Side-chain substitutions in a nanobody against a phage head completion protein

The target is the phage head completion protein (GPL) from Oscillospiraceae: MKLDIQEILERFALIASLPMEEAVGYTALCSDAAGELTRRLRGTVSENNASRLEPAAASLAYYRYAMYQAANAEDFTVGDITVASGRDDKIRLAREVWMEAEREIADLLSDDGFVFRGVRV

The starting binder is a nanobody (VHH): QVQLQESGGGLVQAGGSLRLSCAASGSTSSIFLMGWYRQAPGKQRELVAAIDINGITFYANSVKGRFTISRDNAANTVYLQMNSLKPEDTAVYYCNVITLKGLFPSPQYWGQGTQVTVSS

The two are predicted to dock like this:
């Protein structure tokens, strides 16, 4: 079974509000998220069920992207700019989206929990 | 740091073909994504095609089916085969490489650009 990295990247770009010209730089992030979910599968997954994983991989990539942005935030101190980024709200919302996506595919995942922080509900 | 050398541009009749090449040199071990952007007069620079180190490709909708991107990882060289060229493909084409630190884009590098002109 093979997840469509271009589809995941396109979904990531939409969630992140990035044009594809910028989003392609995050292909490695998207591929890593896809690989993590694939390693967590409890067994062989049909093609129909594989399409359910792509939105979840994009949500995981976006959550990691949101944390990365917070760590590299551009609060300006030169030239008198205060950027009101809403970083904590973005991270919280990204986590909620990822957690919901994980719940929606929970039937496909094993509970080998070390490679993810979620708890099966 | 990475230096880029583009080649292959020029003047071509509509319906014709060109092949662009871009060779990267310098500190190339972290190059992940290689690609081509273009800028026509009065327009913003836009992505044409990109290819990652694993061969995953991305194309602008306007070039799908006509352009093919490929890379030679050993030579750190990216190619763009442009077929069925149209006057609207006229632009300066820029090679771009993106390096990674971990999973995230690090500095990116741009070529000087090569002119592609498609006459009707």
């Amino acid at each position: 079974m093979k997840l469509d990295i271009q589809e995941i990247l396109e979904r990531f770009a939409l969630i992140a509000s990035l044009p594809m010209e910028e989003a392609v730089g995050y292909t490695a992030l998207c591929s890593d998220a896809a690989g993590e979910l694939t390693r967590r599968l409890r067994g062989t997954v049909s093609e129909n069920n594989a399409s359910r994983l792509e939105p979840a991989a994009a949500s995981l990539a976006y959550y990691r992207y949101a944390m990365y942005q917070a760590a590299n935030a551009e609060d300006f101190t030169v030239g008198d700019i205060t950027v009101a980024s809403g970083r904590d709200d973005k991270i919280r919302l990204a986590r909620e989206v990822w957690m919901e996506a994980e719940r929606e595919i929970a039937d496909l995942l094993s509970d080998d929990g070390f490679v993810f922080r979620g708890v099966r509900v | 740091q990475v230096q880029l050398q583009e080649s292959g541009g020029g003047l071509v009749q509509a319906g014709g073909s060109l092949r662009l090449s871009c060779a990267a040199s310098g500190s190339t071990s972290s190059i992940f994504l290689m690609g081509w952007y273009r800028q026509a007069p009065g327009k913003q620079r836009e992505l044409v095609a990109a290819i990652d180190i694993n061969g995953i490709t991305f194309y602008a909708n306007s070039v799908k089916g006509r352009f093919t991107i490929s890379r030679d990882n050993a030579a750190n060289t990216v190619y763009l085969q442009m077929n069925s060229l149209k006057p609207e493909d006229t632009a300066v084409y820029y090679c771009n490489v993106i390096t990674l630190k971990g999973l995230f884009p690090s500095p990116q590098y741009w070529g000087q650009g090569t002119q592609v002109t498609v006459s009707s």

The site is a helical surface. From the binder's CDR2 loop, I56 and F58 cover a patch around target I5, Q6 and L9. CDR1 meets target V24, T27 and A28, while CDR3 lies across target G25, Y26, A28, L29, D32 and Y68. In the binder's framework, Y37 and the backbone of L47 hydrogen-bond to target E21. Residues are numbered sequentially along each chain, not by an antibody scheme. All structures and binding effects here are predicted by computer, not measured in a laboratory.

The first variant makes the substitution F58Y in CDR2, where the phenylalanine rests against target Q6, L9, V24 and T27. It comes out far behind the starting design in the prediction. No reliable binding pose emerges. Tyrosine adds only a hydroxyl, which may be hard to accommodate in this partly nonpolar patch with the rest of the binder unchanged.

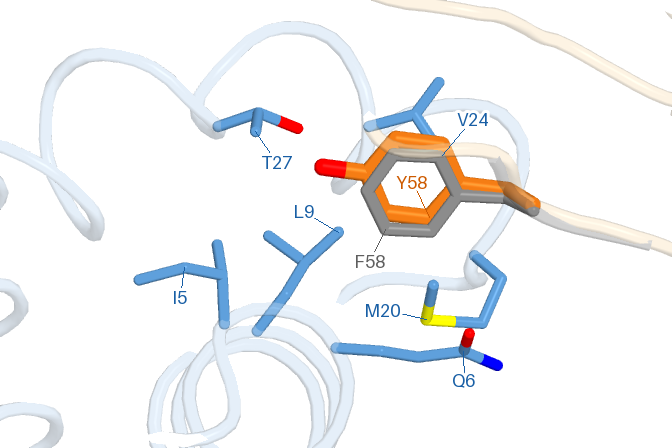
F58Y, overlaid on the earlier pose, with the old side chain in gray, the new one in orange and target residues including Q6, L9, V24 and T27 in blue. Only one of the repeated predictions is pictured each time, with dashes for its possible hydrogen bonds; the text counts only contacts that most of the models share.

Next, S106T alters a CDR3 serine that has no consistent contact with the target. The prediction puts it about level with the starting design, which remains the running best. Threonine finds no steady partner either. Elsewhere, binder I98 gains a contact with target G25 and binder F58 loses one with target V24, shifts that may offset each other.

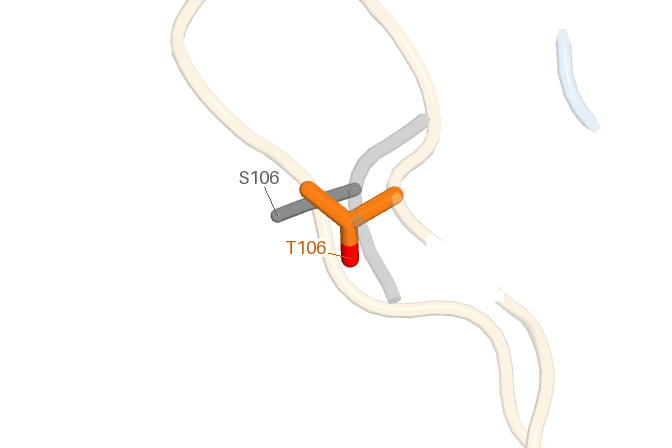
S106T, with no target residue near enough to be drawn.

L103R replaces a CDR3 leucine that touches target A28, L29 and D32. This variant falls behind in the prediction and cannot be placed on the target with confidence. Arginine could in principle pair with target D32, but the leucine's compact nonpolar packing appears to be worth more.

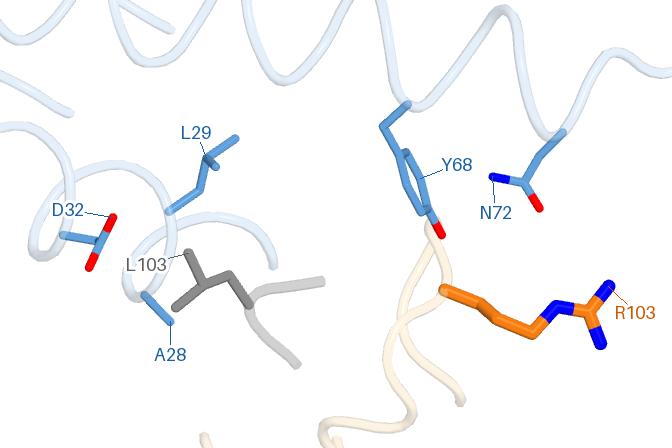
L103R, overlaid on the earlier pose near target A28, L29, D32 and Y68.

At the neighboring position, F104I exchanges a ring that lies against target Y26, L29 and Y68 for a branched chain. The prediction leaves it far behind, without a dependable pose. Isoleucine is also hydrophobic, so the two target tyrosines probably call for the size and flat face of an aromatic ring.

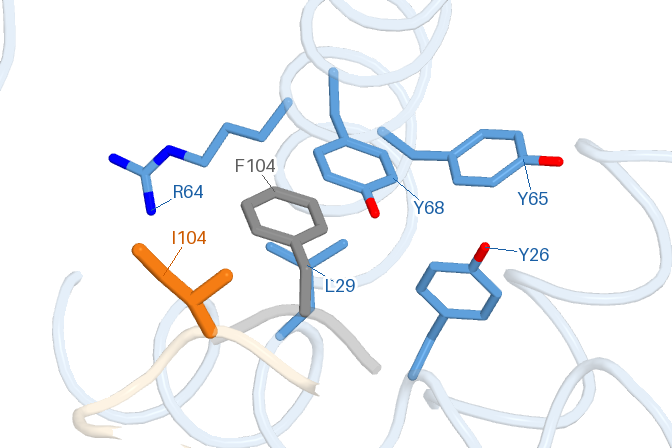
F104I, overlaid on the earlier pose near target Y26, L29 and Y68.

Further along CDR3, P107A replaces a proline that makes no lasting contact with the target. It comes out ahead in the prediction and becomes the running best, so later variants carry A107. Alanine makes no lasting contact either, leaving the gain unexplained by contacts. Releasing proline's backbone constraint may let the loop settle more comfortably.

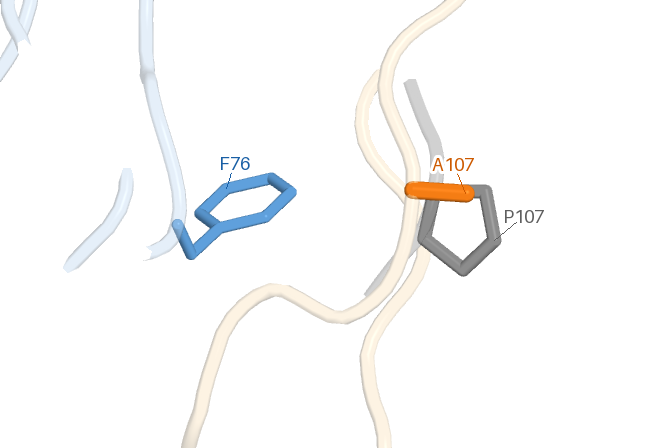
P107A, shown with target F76.

F58Y is now tried on this new background, where binder F58 still touches target Q6, L9, V24 and T27. The variant lands far behind the running best in the prediction, again with no trustworthy pose. The change in CDR3 apparently does nothing to accommodate the hydroxyl in CDR2.

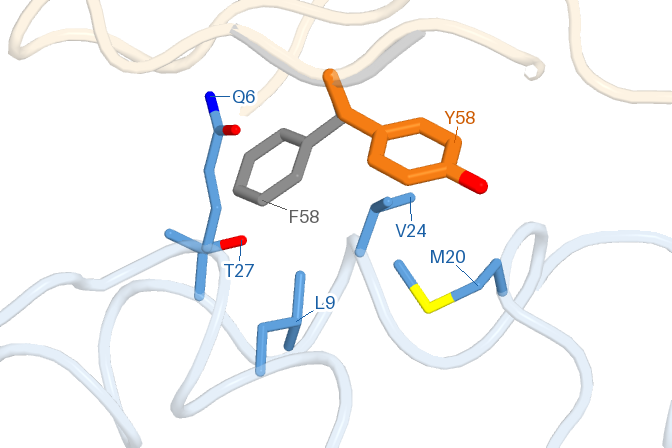
F58Y, overlaid on the earlier pose near target Q6, L9, M20, V24 and T27.

P105Q changes the CDR3 proline that sits on target G25 and Y26. In the prediction it falls far behind, and its placement is uncertain. Glycine leaves the helix surface exposed, and a compact proline ring plausibly fits there better than a flexible, polar glutamine. The proline may also hold the loop in shape.

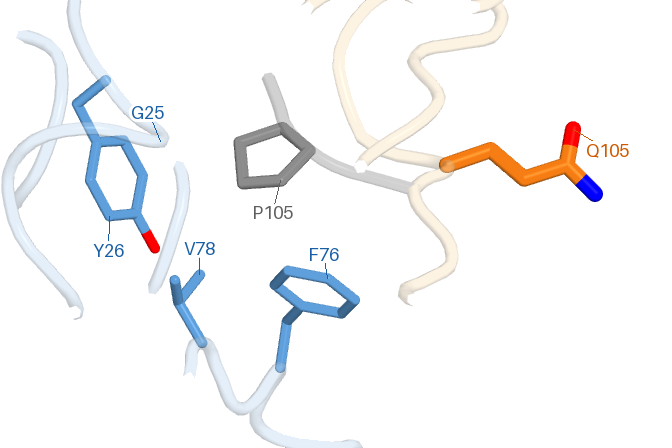
P105Q, overlaid on the earlier pose near target G25, Y26, F76 and V78.

In CDR1, F32L replaces a phenylalanine that leans on target T27 and A28. The predicted result is far behind the running best. No convincing pose is available to explain the loss, but keeping this position hydrophobic is evidently not enough.

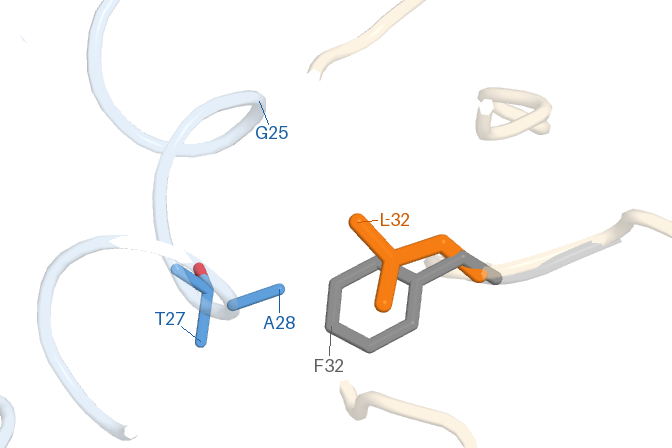
F32L, shown with target G25, T27 and A28.

T57A trims a CDR2 threonine that only grazes target Q6. It comes out roughly even in the prediction and is not carried forward. Alanine brushes the same residue, while binder F32 loses its contact with target T27. The threonine's hydroxyl seems to contribute little.

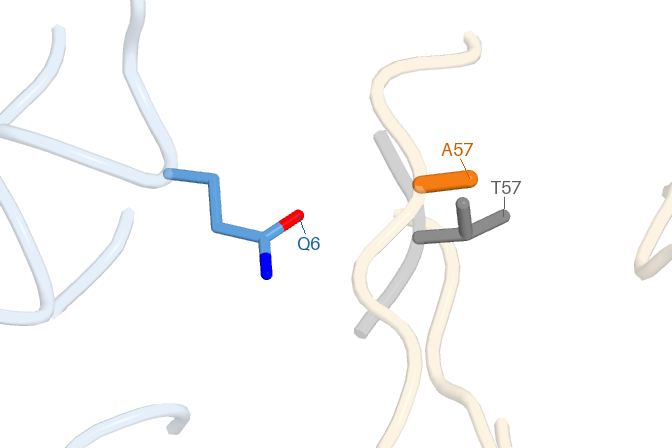
T57A, shown with target Q6.

F58N puts a small amide in place of the CDR2 ring that covers target Q6, L9, V24 and T27. The prediction places it far behind and yields no reliable pose. Asparagine is probably too short and polar to cover the target's leucine and valine.

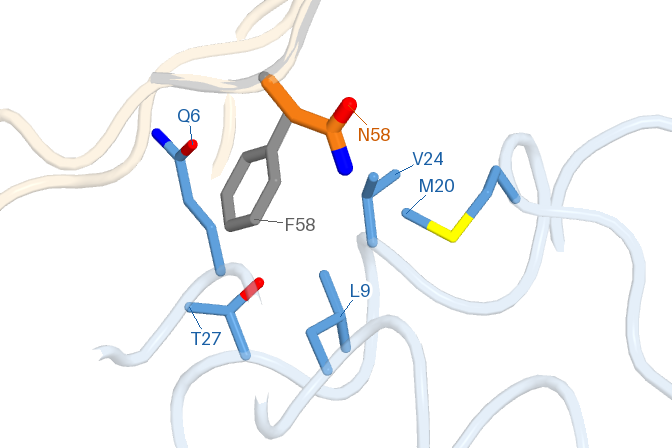
F58N, overlaid on the earlier pose near target Q6, L9, V24 and T27.

The next variant combines F32W/L100I/P105L. In the running best, binder F32 touches target T27 and A28, binder L100 in CDR3 skims target G25 and A28, and binder P105 rests on target G25 and Y26. The combination comes out far behind in the prediction, its pose unresolved. Larger side chains at binder positions 32 and 105 may crowd the helix, but no single substitution can be blamed.

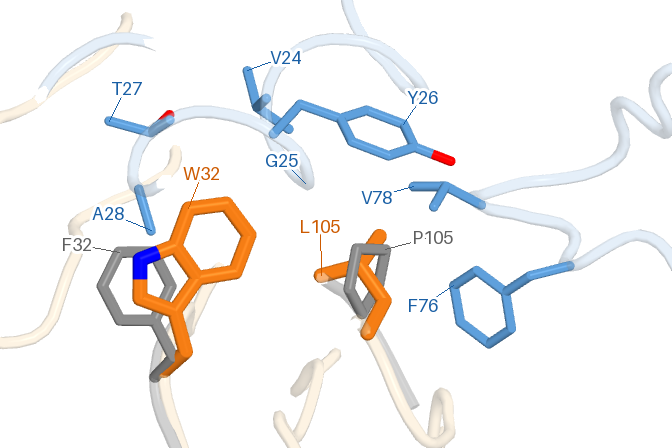
P105L and F32W, overlaid on the earlier pose near target G25, Y26, T27 and A28.

F58W/L103W/S106Y places large aromatic side chains in CDR2 and CDR3. Beforehand, binder F58 contacts target Q6, L9, V24 and T27, binder L103 contacts target A28, L29 and D32, and binder S106 has no steady partner. This set ends up far behind in the prediction and has no well-defined placement. Excess bulk is a plausible cause, although the individual effects cannot be separated.

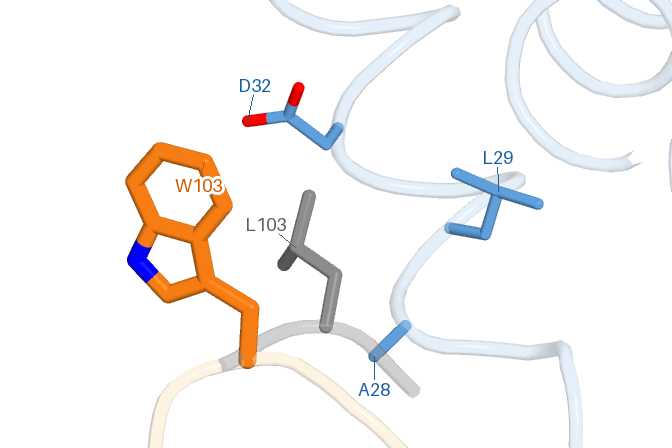
L103W, overlaid on the earlier pose near target A28, L29 and D32.

F32D/T57V/F58Y alters CDR1 and CDR2 together. Beforehand, binder F32 lies against target T27 and A28, binder T57 grazes target Q6, and binder F58 covers target Q6, L9, V24 and T27. The variant comes out far ahead in the prediction and becomes the running best, with all three substitutions kept.

The binder's new D32 only brushes target A28, and its V57 still grazes target Q6. Binder Y58 keeps target Q6 and V24 but trades L9 and T27 for E10 and M20, and the backbone of binder Y59 hydrogen-bonds to target Q6. Since F58Y alone falls far behind twice, its effect appears to depend on its companions. Perhaps removing the bulky ring at binder position 32 lets CDR2 shift, giving the hydroxyl more polar surroundings near target E10. The gain can be credited only to the set.

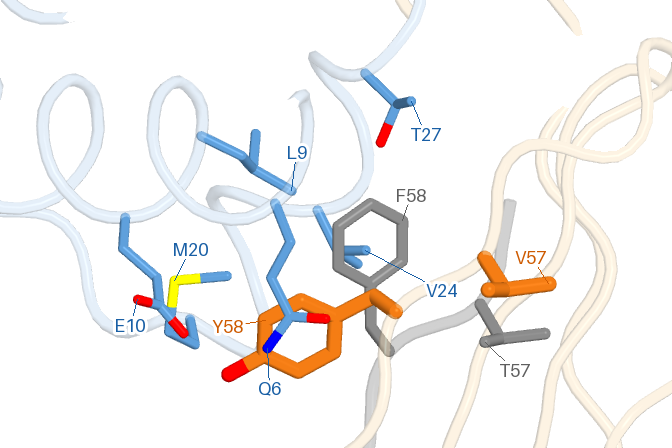
F58Y and T57V, shown with target Q6, L9, E10, M20, V24 and T27.

Y59Q replaces the CDR2 tyrosine whose backbone hydrogen-bonds to target Q6. It drops far behind the new running best in the prediction. Glutamine makes only glancing contact with Q6, and the hydrogen bond is gone. Because that bond comes from the main chain, the tyrosine ring probably acts indirectly, by holding the backbone in position.

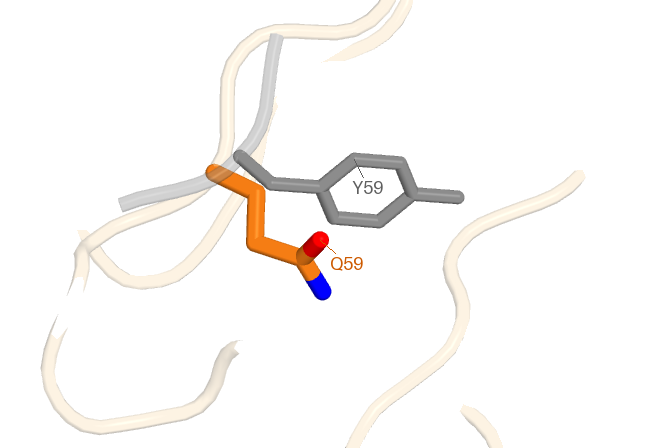
Y59Q, with no target residue near enough to be drawn.

Y58G removes the CDR2 side chain that lies against target Q6, E10, M20 and V24. The prediction puts this variant far behind, with no credible pose. Glycine offers nothing to replace the ring's packing and may loosen the backbone as well.

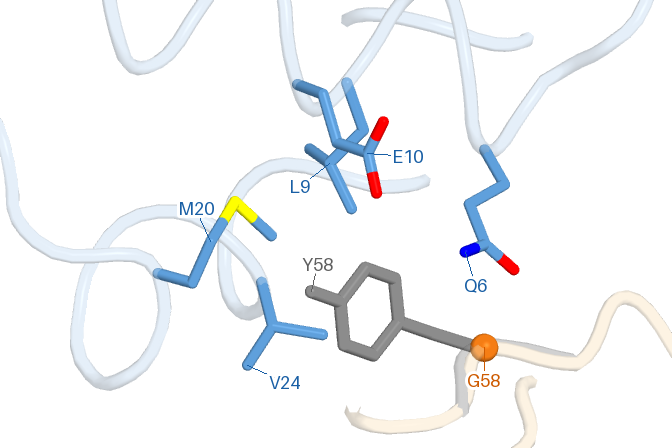
Y58G, overlaid on the earlier pose near target Q6, E10, M20 and V24.

The best design overall carries F32D/T57V/F58Y/P107A. It comes out far ahead of the start in the prediction, and its interface is modelled with moderate confidence. Its sequence is: QVQLQESGGGLVQAGGSLRLSCAASGSTSSIDLMGWYRQAPGKQRELVAAIDINGIVYYANSVKGRFTISRDNAANTVYLQMNSLKPEDTAVYYCNVITLKGLFPSAQYWGQGTQVTVSS

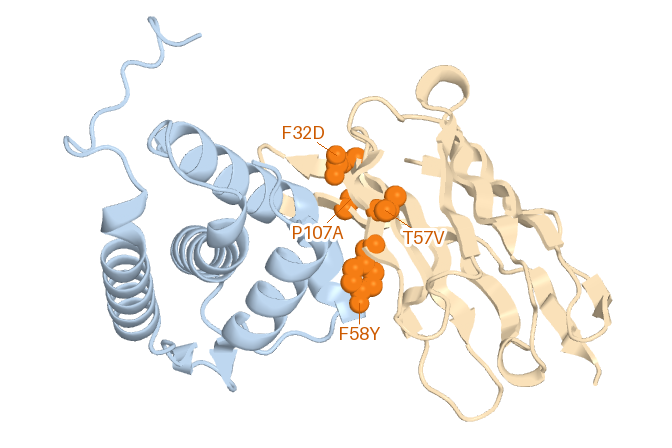
The whole final complex, with the target in pale blue, the binder in pale orange and the side chains that differ from the start as orange spheres.

Against this target, the predictions favor an aromatic ring at binder position 58 over target Q6 and V24: phenylalanine in the original setting, or tyrosine when accompanied by F32D/T57V. They also favor keeping binder Y59, whose backbone bonds to target Q6. In CDR3 they prefer leucine at 103 against target A28 and L29, phenylalanine at 104 against target Y26 and Y68, and proline at 105 over target G25, with alanine rather than proline at 107. The contacts of binder L33, Y37, L47 and I56 persist from start to finish, though no variant tests them.

The predictions disfavor small side chains at binder position 58, leucine at 32, arginine at 103, isoleucine at 104, glutamine at 59 or 105, and the combinations that add tryptophan bulk to the interface. They favor close fit over sheer size, with each side chain judged alongside the substitutions that accompany it.